# Fitting a minibinder to a Paenibacillus oxidase-like protein

The starting design is a helical minibinder of 63 residues, set against helices, strands and a loop of its target, a pyridoxamine 5'-phosphate oxidase-like domain-containing protein from Paenibacillus.

Target sequence: MDYKNEFYHTLDKTNEIALATAVAGLPNVRIVNFCYDASKPGILYFATDRENQKVAEFAQNNNVAFTTVPSDGSSVPHARSNHAVVHKSRYTIEEIKELFIQKNPGYDETLAAIGDTLDVFEIHIKDVFVIVDYKTAGPVSFEV

Starting design: SATEEIKEILEKLEKYDGDPEFKKRVEKKLRRLLDYSKNNPDFDLEKVLKPYDDVEEFIEIIQ

Computed backbone of the complex, before any changes:
Amino acid sequence: MDYKNEFYHTLDKTNEIALATAVAGLPNVRIVNFCYDASKPGILYFATDRENQKVAEFAQNNNVAFTTVPSDGSSVPHARSNHAVVHKSRYTIEEIKELFIQKNPGYDETLAAIGDTLDVFEIHIKDVFVIVDYKTAGPVSFEV
Amino acid sequence: SATEEIKEILEKLEKYDGDPEFKKRVEKKLRRLLDYSKNNPDFDLEKVLKPYDDVEEFIEIIQ
Repeated sequence: MDYKNEFYHTLDKTNEIALATAVAGLPNVRIVNFCYDASKPGILYFATDRENQKVAEFAQNNNVAFTTVPSDGSSVPHARSNHAVVHKSRYTIEEIKELFIQKNPGYDETLAAIGDTLDVFEIHIKDVFVIVDYKTAGPVSFEV
Repeated sequence: SATEEIKEILEKLEKYDGDPEFKKRVEKKLRRLLDYSKNNPDFDLEKVLKPYDDVEEFIEIIQ
């Protein structure tokens, strides 16, 4: 019934989202690892290669959609949004790395191998829909 | 070992006849990982590759 709490409960059950972009009506989608900071509601962080095609897509159209990807293959709980925007974070991967390491076991090795190639991006969620089970679902708004 | 896996992927990349810009980006990343593997031969390549979805795409192509 507290769908904001259910959203974060859902985020804690997985470390992956499928992140969708669209440029000139052509969609694209990929899986990214994410983390969040409990003190900054409605923001998800991910890191990707600064030269990756998705970064050019964000620069052209910063509207994104996502769904959580359950780690156990189940369809519930999950959360999805088509009302979010992405931009490059002011944080470097080194400044925020503890959130990534806590959320993603073994991320310290990822940082050691490729960390200097990564930029951090922020997904600012305007609203998200949380599906707890087939009878229990509801919206969460992060707008005023 | 991660070194042997990366070398095998690089050999297949040399034969890749697709988009040359994609090939360049994937090669640059694989050579970085190869250098890292010299002192870290047992690192988890699958986990480390997650931020490099173009390398993952290439690996799927050559399966």

On the binder's second helix, Lys28, Lys29 and Arg32 form salt bridges with target Glu51, Asp49 and Asp116, respectively, while Tyr36 rests on target Ala112 and Ala113. Binder Pro51, on the third helix, nestles against target Thr110, Ile114 and Leu118. Nearby, binder Lys50 pairs with target Glu16, and binder Asp53 with target Lys54.

All structures and shifts in binding described here are computed, and none has been checked by experiment.

## The second and fourth helices and the connecting loops

Problem 1. What does D54P do near the start of the binder's fourth helix?

Solution. It is predicted to be strongly deleterious. Binder Asp54 sits close to the like-charged target Asp49, so replacing it might seem helpful, yet the proline variant cannot be placed reliably on the target. Proline's rigid ring may disturb the local backbone.

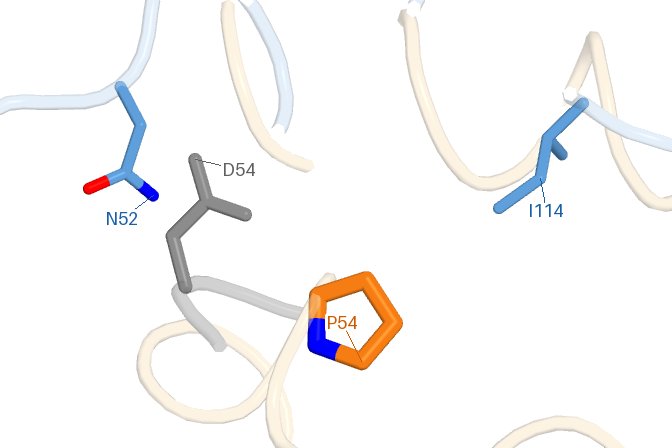
D54P overlaid on the earlier pose, with the old side chain gray, the new one orange, and target Asn52 and Ile114 blue. Dashes in these pictures mark polar contacts in a single prediction; some don't hold up in repeat predictions, and the text doesn't count them.

Problem 2. How does Y36F, on the second helix, affect the design?

Solution. Predicted binding is essentially unchanged. Phenylalanine covers target Ala112 and Ala113 as tyrosine does, suggesting that the hydroxyl adds little on this small nonpolar patch. The change is not kept.

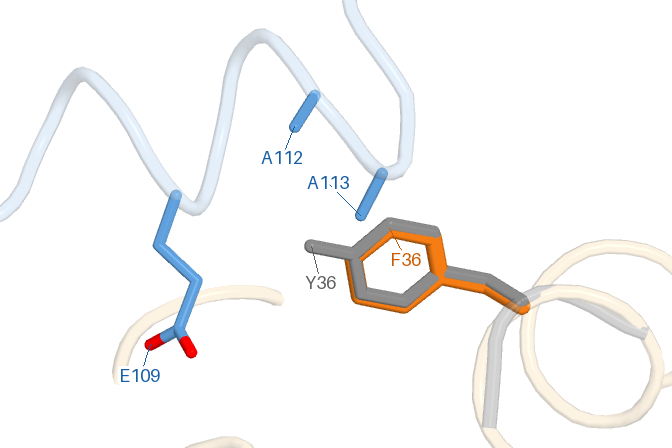
Y36F beside target Glu109, Ala112 and Ala113.

Problem 3. What follows from D53E, which lengthens an acid on the fourth helix?

Solution. The change is predicted to be neutral. Glutamate keeps the salt bridge to target Lys54 and exchanges a hydrogen bond to target Asn52 for packing and a salt bridge with target Arg30. The trade appears even, and aspartate stays.

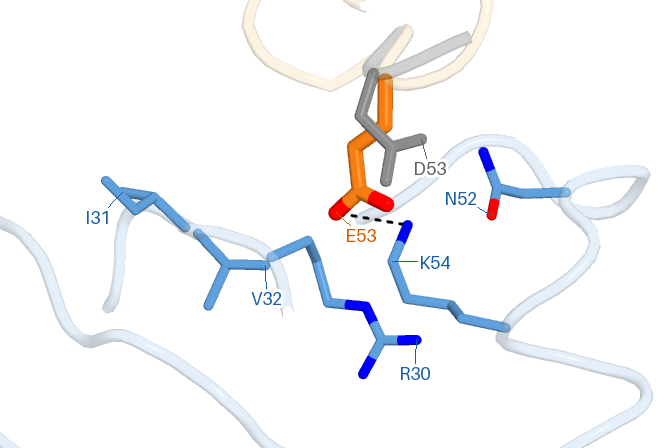
D53E with target Arg30, Asn52 and Lys54.

Problem 4. How does F43K fare in the loop after the second helix?

Solution. It is computed to be unfavorable. Binder Phe43 lies against target Glu109, where lysine could in principle form a salt bridge, but no dependable pose emerges. The aromatic ring may help seat this loop.

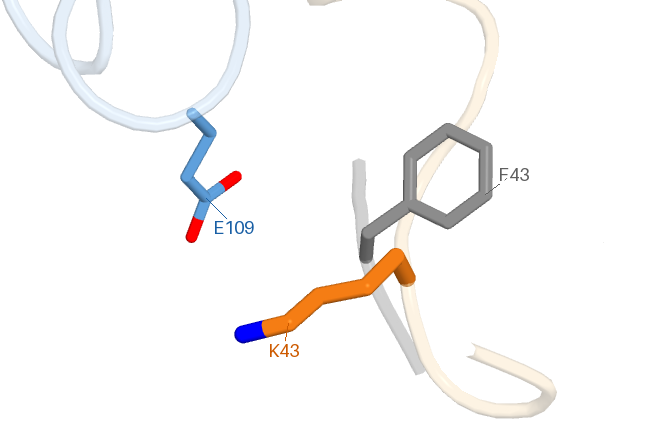
F43K next to target Glu109.

Problem 5. What is the effect of Y52I, between the third and fourth helices?

Solution. Predicted binding is reduced. Binder Tyr52 touches target Asp49 and Ile114 and hydrogen-bonds to target Thr117. Isoleucine instead meets target Tyr107, Thr110 and Leu118 in a shifted pose. New contacts form elsewhere but apparently do not repay the losses, which include binder Lys50's salt bridge and Phe43's packing.

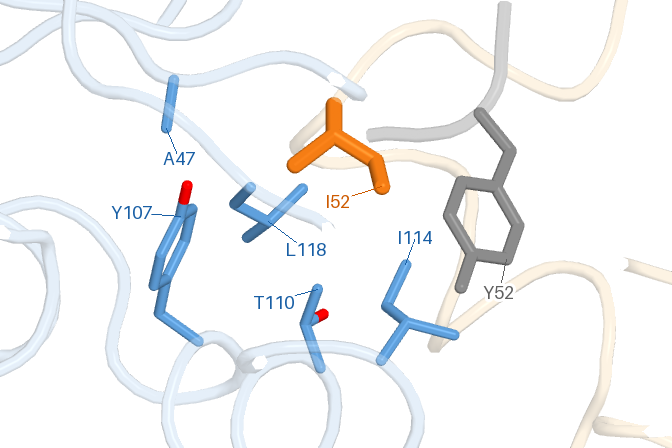
Y52I near target Tyr107, Thr110 and Leu118, with the old binder overlaid on the new pose.

Problem 6. What happens with D54H on the fourth helix?

Solution. The change is predicted to be deleterious. Histidine removes the negative charge beside target Asp49 without proline's backbone constraint, yet the binder's placement becomes uncertain. Rigidity alone therefore seems unable to explain this position's sensitivity.

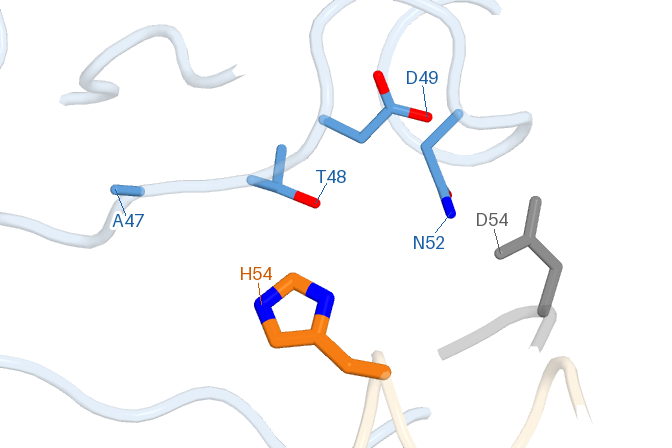
D54H overlaid on the earlier pose, near target Thr48, Asp49 and Asn52.

Problem 7. How does the neighboring change D53Q compare with the current lead?

Solution. It is computed to be unfavorable. Glutamine cannot reproduce the salt bridge to target Lys54, and the variant lacks a trustworthy pose. Since the similarly sized glutamate is tolerated in round 3, the charge probably matters.

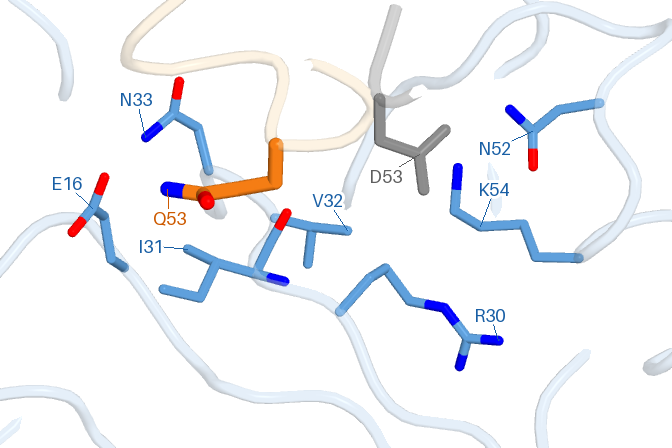
D53Q overlaid on the earlier pose, near target Arg30, Asn52 and Lys54.

Problem 8. What does the same amide do one position along, in D54Q?

Solution. Predicted binding is reduced, again without a reliable placement. Proline, histidine and glutamine all fall short of aspartate despite its proximity to target Asp49. The contacts do not explain this, though an acid near a helix's beginning may stabilize the binder itself.

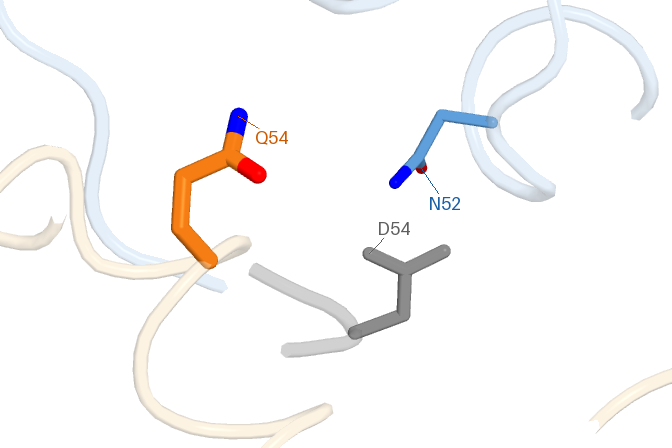
D54Q overlaid on the earlier pose, beside target Asn52.

Problem 9. What comes of L33F, which enlarges a side chain on the second helix?

Solution. It is predicted to be deleterious. Binder Leu33 only grazes target Ala113 and Ile114, whereas phenylalanine presses against Ile114. That added contact does not account for the outcome; perhaps the ring fits the binder's own packing less well.

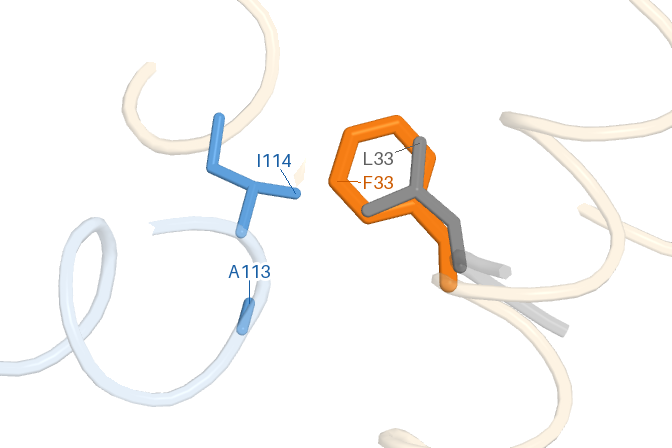
L33F facing target Ala113 and Ile114.

Problem 10. How does the design respond to Y52A, which removes a ring from the loop before the fourth helix?

Solution. Predicted binding is about unchanged. Tyrosine's contacts disappear, but alanine touches target Leu118 and its backbone hydrogen-bonds to target Thr48. Binder Arg25 and Arg32 gain hydrogen bonds while Phe43 and Pro51 lose packing. Read with round 5, this suggests that the ring is dispensable but isoleucine's branched shape is awkward here. The starting design remains the current lead.

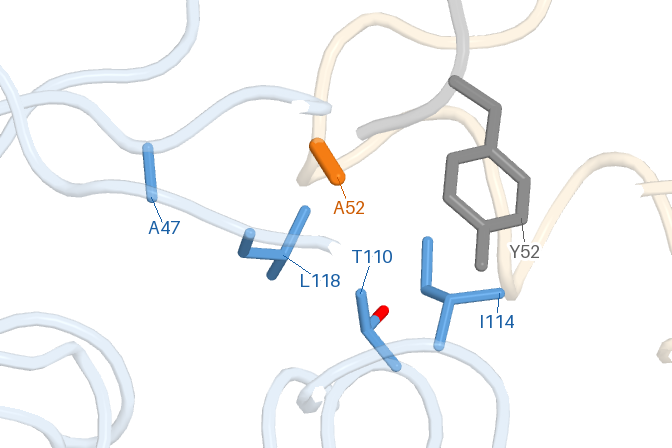
Y52A near target Thr110, Ile114 and Leu118, with the old binder overlaid on the new pose.

## The third helix and its surroundings

Problem 11. What does K50N do on the third helix?

Solution. It is predicted to be strongly beneficial. Lysine's salt bridge to target Glu16 gives way to hydrogen bonds with the backbone of target Ile31 and Asn33, plus packing against Val32 and Asn33. A short amide, able to donate and accept hydrogen bonds, plausibly suits this exposed strand. Binder Lys47 also gains a salt bridge to target Glu109 and a backbone hydrogen bond to target Thr110. K50N enters the current lead.

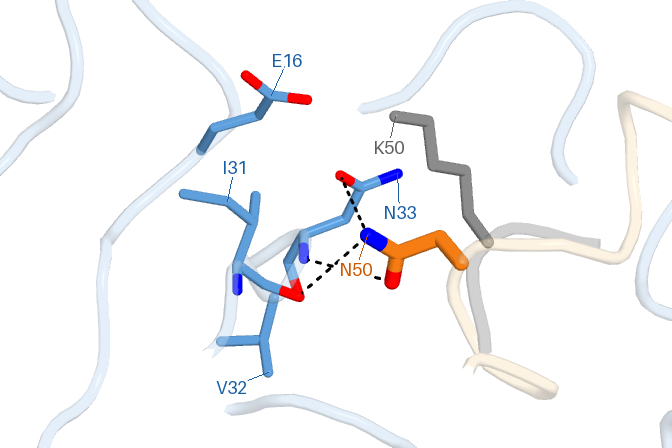
K50N with target Glu16, Ile31, Val32 and Asn33.

Problem 12. With K50N in place, how does D53E fare on the fourth helix?

Solution. This time it is computed to be unfavorable. The salt bridge to target Lys54 survives, but glutamate merely touches target Asn52, to which aspartate hydrogen-bonds. Unlike in round 3, no bridge to target Arg30 forms, and new bonds from binder Lys29 and Pro51 to target Asn52 seem insufficient compensation.

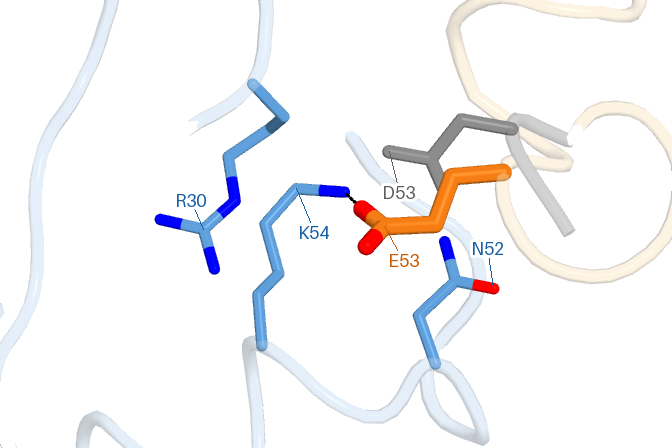
D53E among target Arg30, Asn52 and Lys54.

Problem 13. What is the effect of P51I at the end of the third helix?

Solution. Predicted binding is improved, and the change is carried forward. Isoleucine stays against target Ile114 and Leu118 but gives up proline's contact with Thr110 and backbone bonds to Thr48 and Asp49. Binder Asn50 also loses its bonds to the target backbone. The contacts alone do not explain the gain, though a larger hydrophobic side chain may fill this site better.

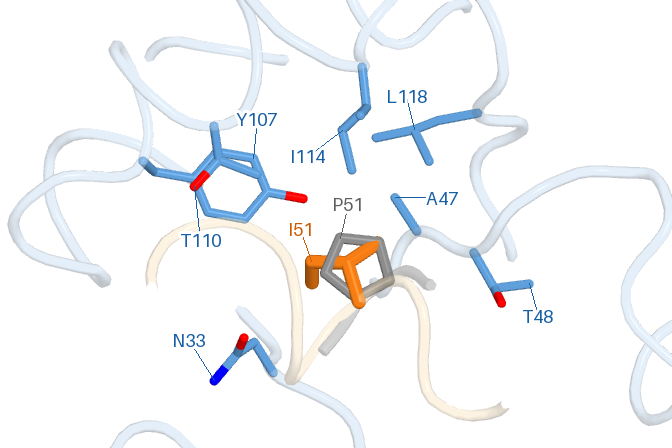
P51I with target Thr48, Thr110, Ile114 and Leu118.

## Along the target's helical face

Problem 14. What happens when Y36V shortens a side chain on the second helix?

Solution. The change is predicted to be deleterious. Valine retains contact with target Ala113 but no longer reaches Ala112. Tyrosine and phenylalanine both span the pair, so a broad ring seems to suit this surface.

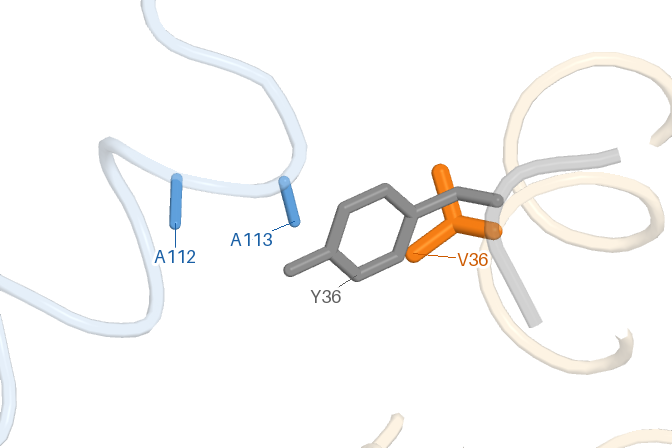
Y36V opposite target Ala112 and Ala113.

Problem 15. How does K47G/I51E, a double change on the third helix, compare with the current lead?

Solution. The pair is computed to be favorable, and both changes are kept. Glycine gives up the salt bridge to target Glu109 but preserves the backbone bond to target Thr110. Binder Glu51 lies against target Tyr107 and Thr110 as well as Ile114 and Leu118. It hydrogen-bonds to target Asn33 and Tyr107, and through its backbone to target Asp49 and Asn52.

Elsewhere, binder Tyr36 and Phe43 engage target Glu109, and binder Asn50 bonds to target Glu16. Glutamate's nonpolar stem and polar tip may match this mixed site, but neither change is tested alone, so the credit cannot be divided.

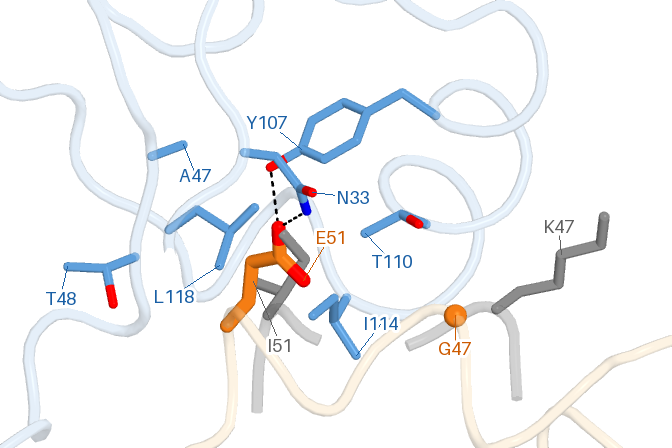
K47G/I51E with target Asn33, Tyr107, Thr110, Ile114 and Leu118.

## The binder's outer helices

Problem 16. What does I9L do in the first helix?

Solution. It is predicted to be neutral and is not adopted. Neither side chain makes lasting contact with the target, and these similar hydrophobic residues probably serve the fold equally well.

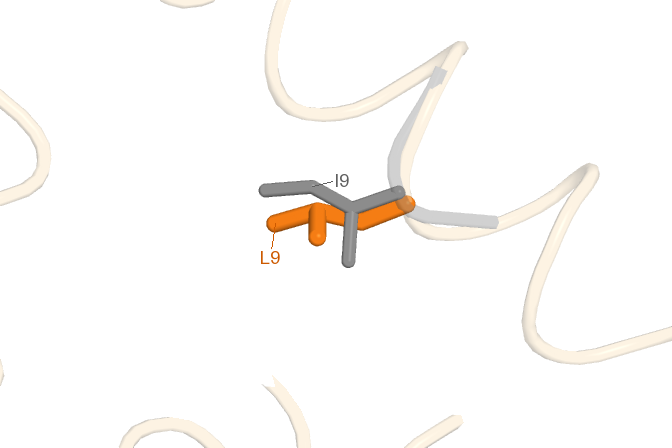
I9L, with no target residue near enough to draw.

Problem 17. How does D53E behave on the fourth helix now that binder Glu51 is nearby?

Solution. Predicted binding is reduced. Both acids touch target Asn52 and pair with target Lys54, but the backbone hydrogen bond to Asn52 is lost with glutamate. As in round 12, no bridge to target Arg30 offsets the loss, which may explain the preference for aspartate.

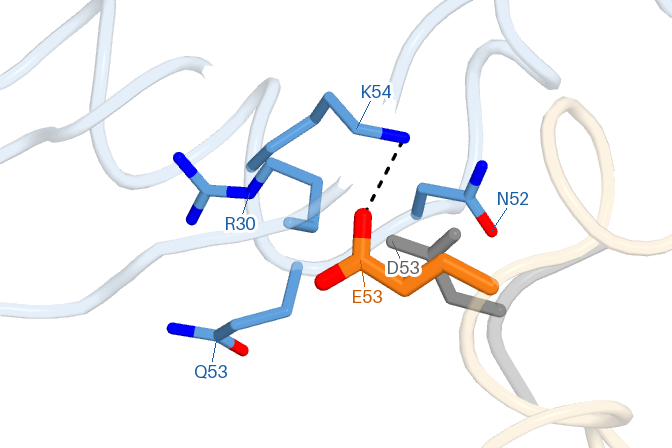
D53E near target Arg30, Asn52, Gln53 and Lys54.

## What the target wants from a binder

The best design comes from round 15 and carries K47G/K50N/P51E relative to the start. Its predicted binding is greatly improved, and its interface is modelled with confidence.

Final design: SATEEIKEILEKLEKYDGDPEFKKRVEKKLRRLLDYSKNNPDFDLEGVLNEYDDVEEFIEIIQ

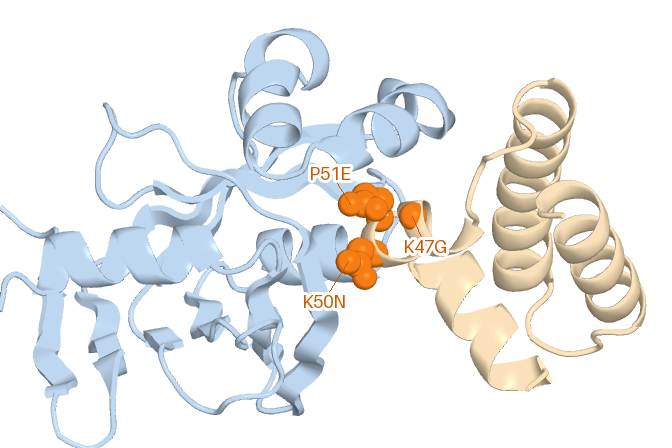
The final complex, with the target pale blue, the binder pale orange and the side chains that differ from the start as orange spheres.

The predictions favor a short amide at binder position 50, against the target strand bearing Ile31 and Asn33. At binder position 51 they favor a side chain that covers target Ile114 and Leu118. The best seen is glutamate, which also reaches target Asn33 and Tyr107, in combination with glycine at binder position 47.

Around this center, the preferred binder has aspartate at 53 for target Asn52 and Lys54, an aromatic ring at 36 over target Ala112 and Ala113, and phenylalanine at 43 beside target Glu109. Its position 52 accepts tyrosine or, in the starting design, alanine. Binder Lys28, Lys29 and Arg32 pair with target Glu51, Asp49 and Asp116, although no round tests their importance.

On the binder, the predictions argue against glutamine at 53, or glutamate there once Asn50 is present, and against phenylalanine at 33, valine at 36, lysine at 43 and isoleucine at 52. They also favor keeping binder Asp54, since every replacement tried lowers predicted binding despite removing an apparent charge repulsion.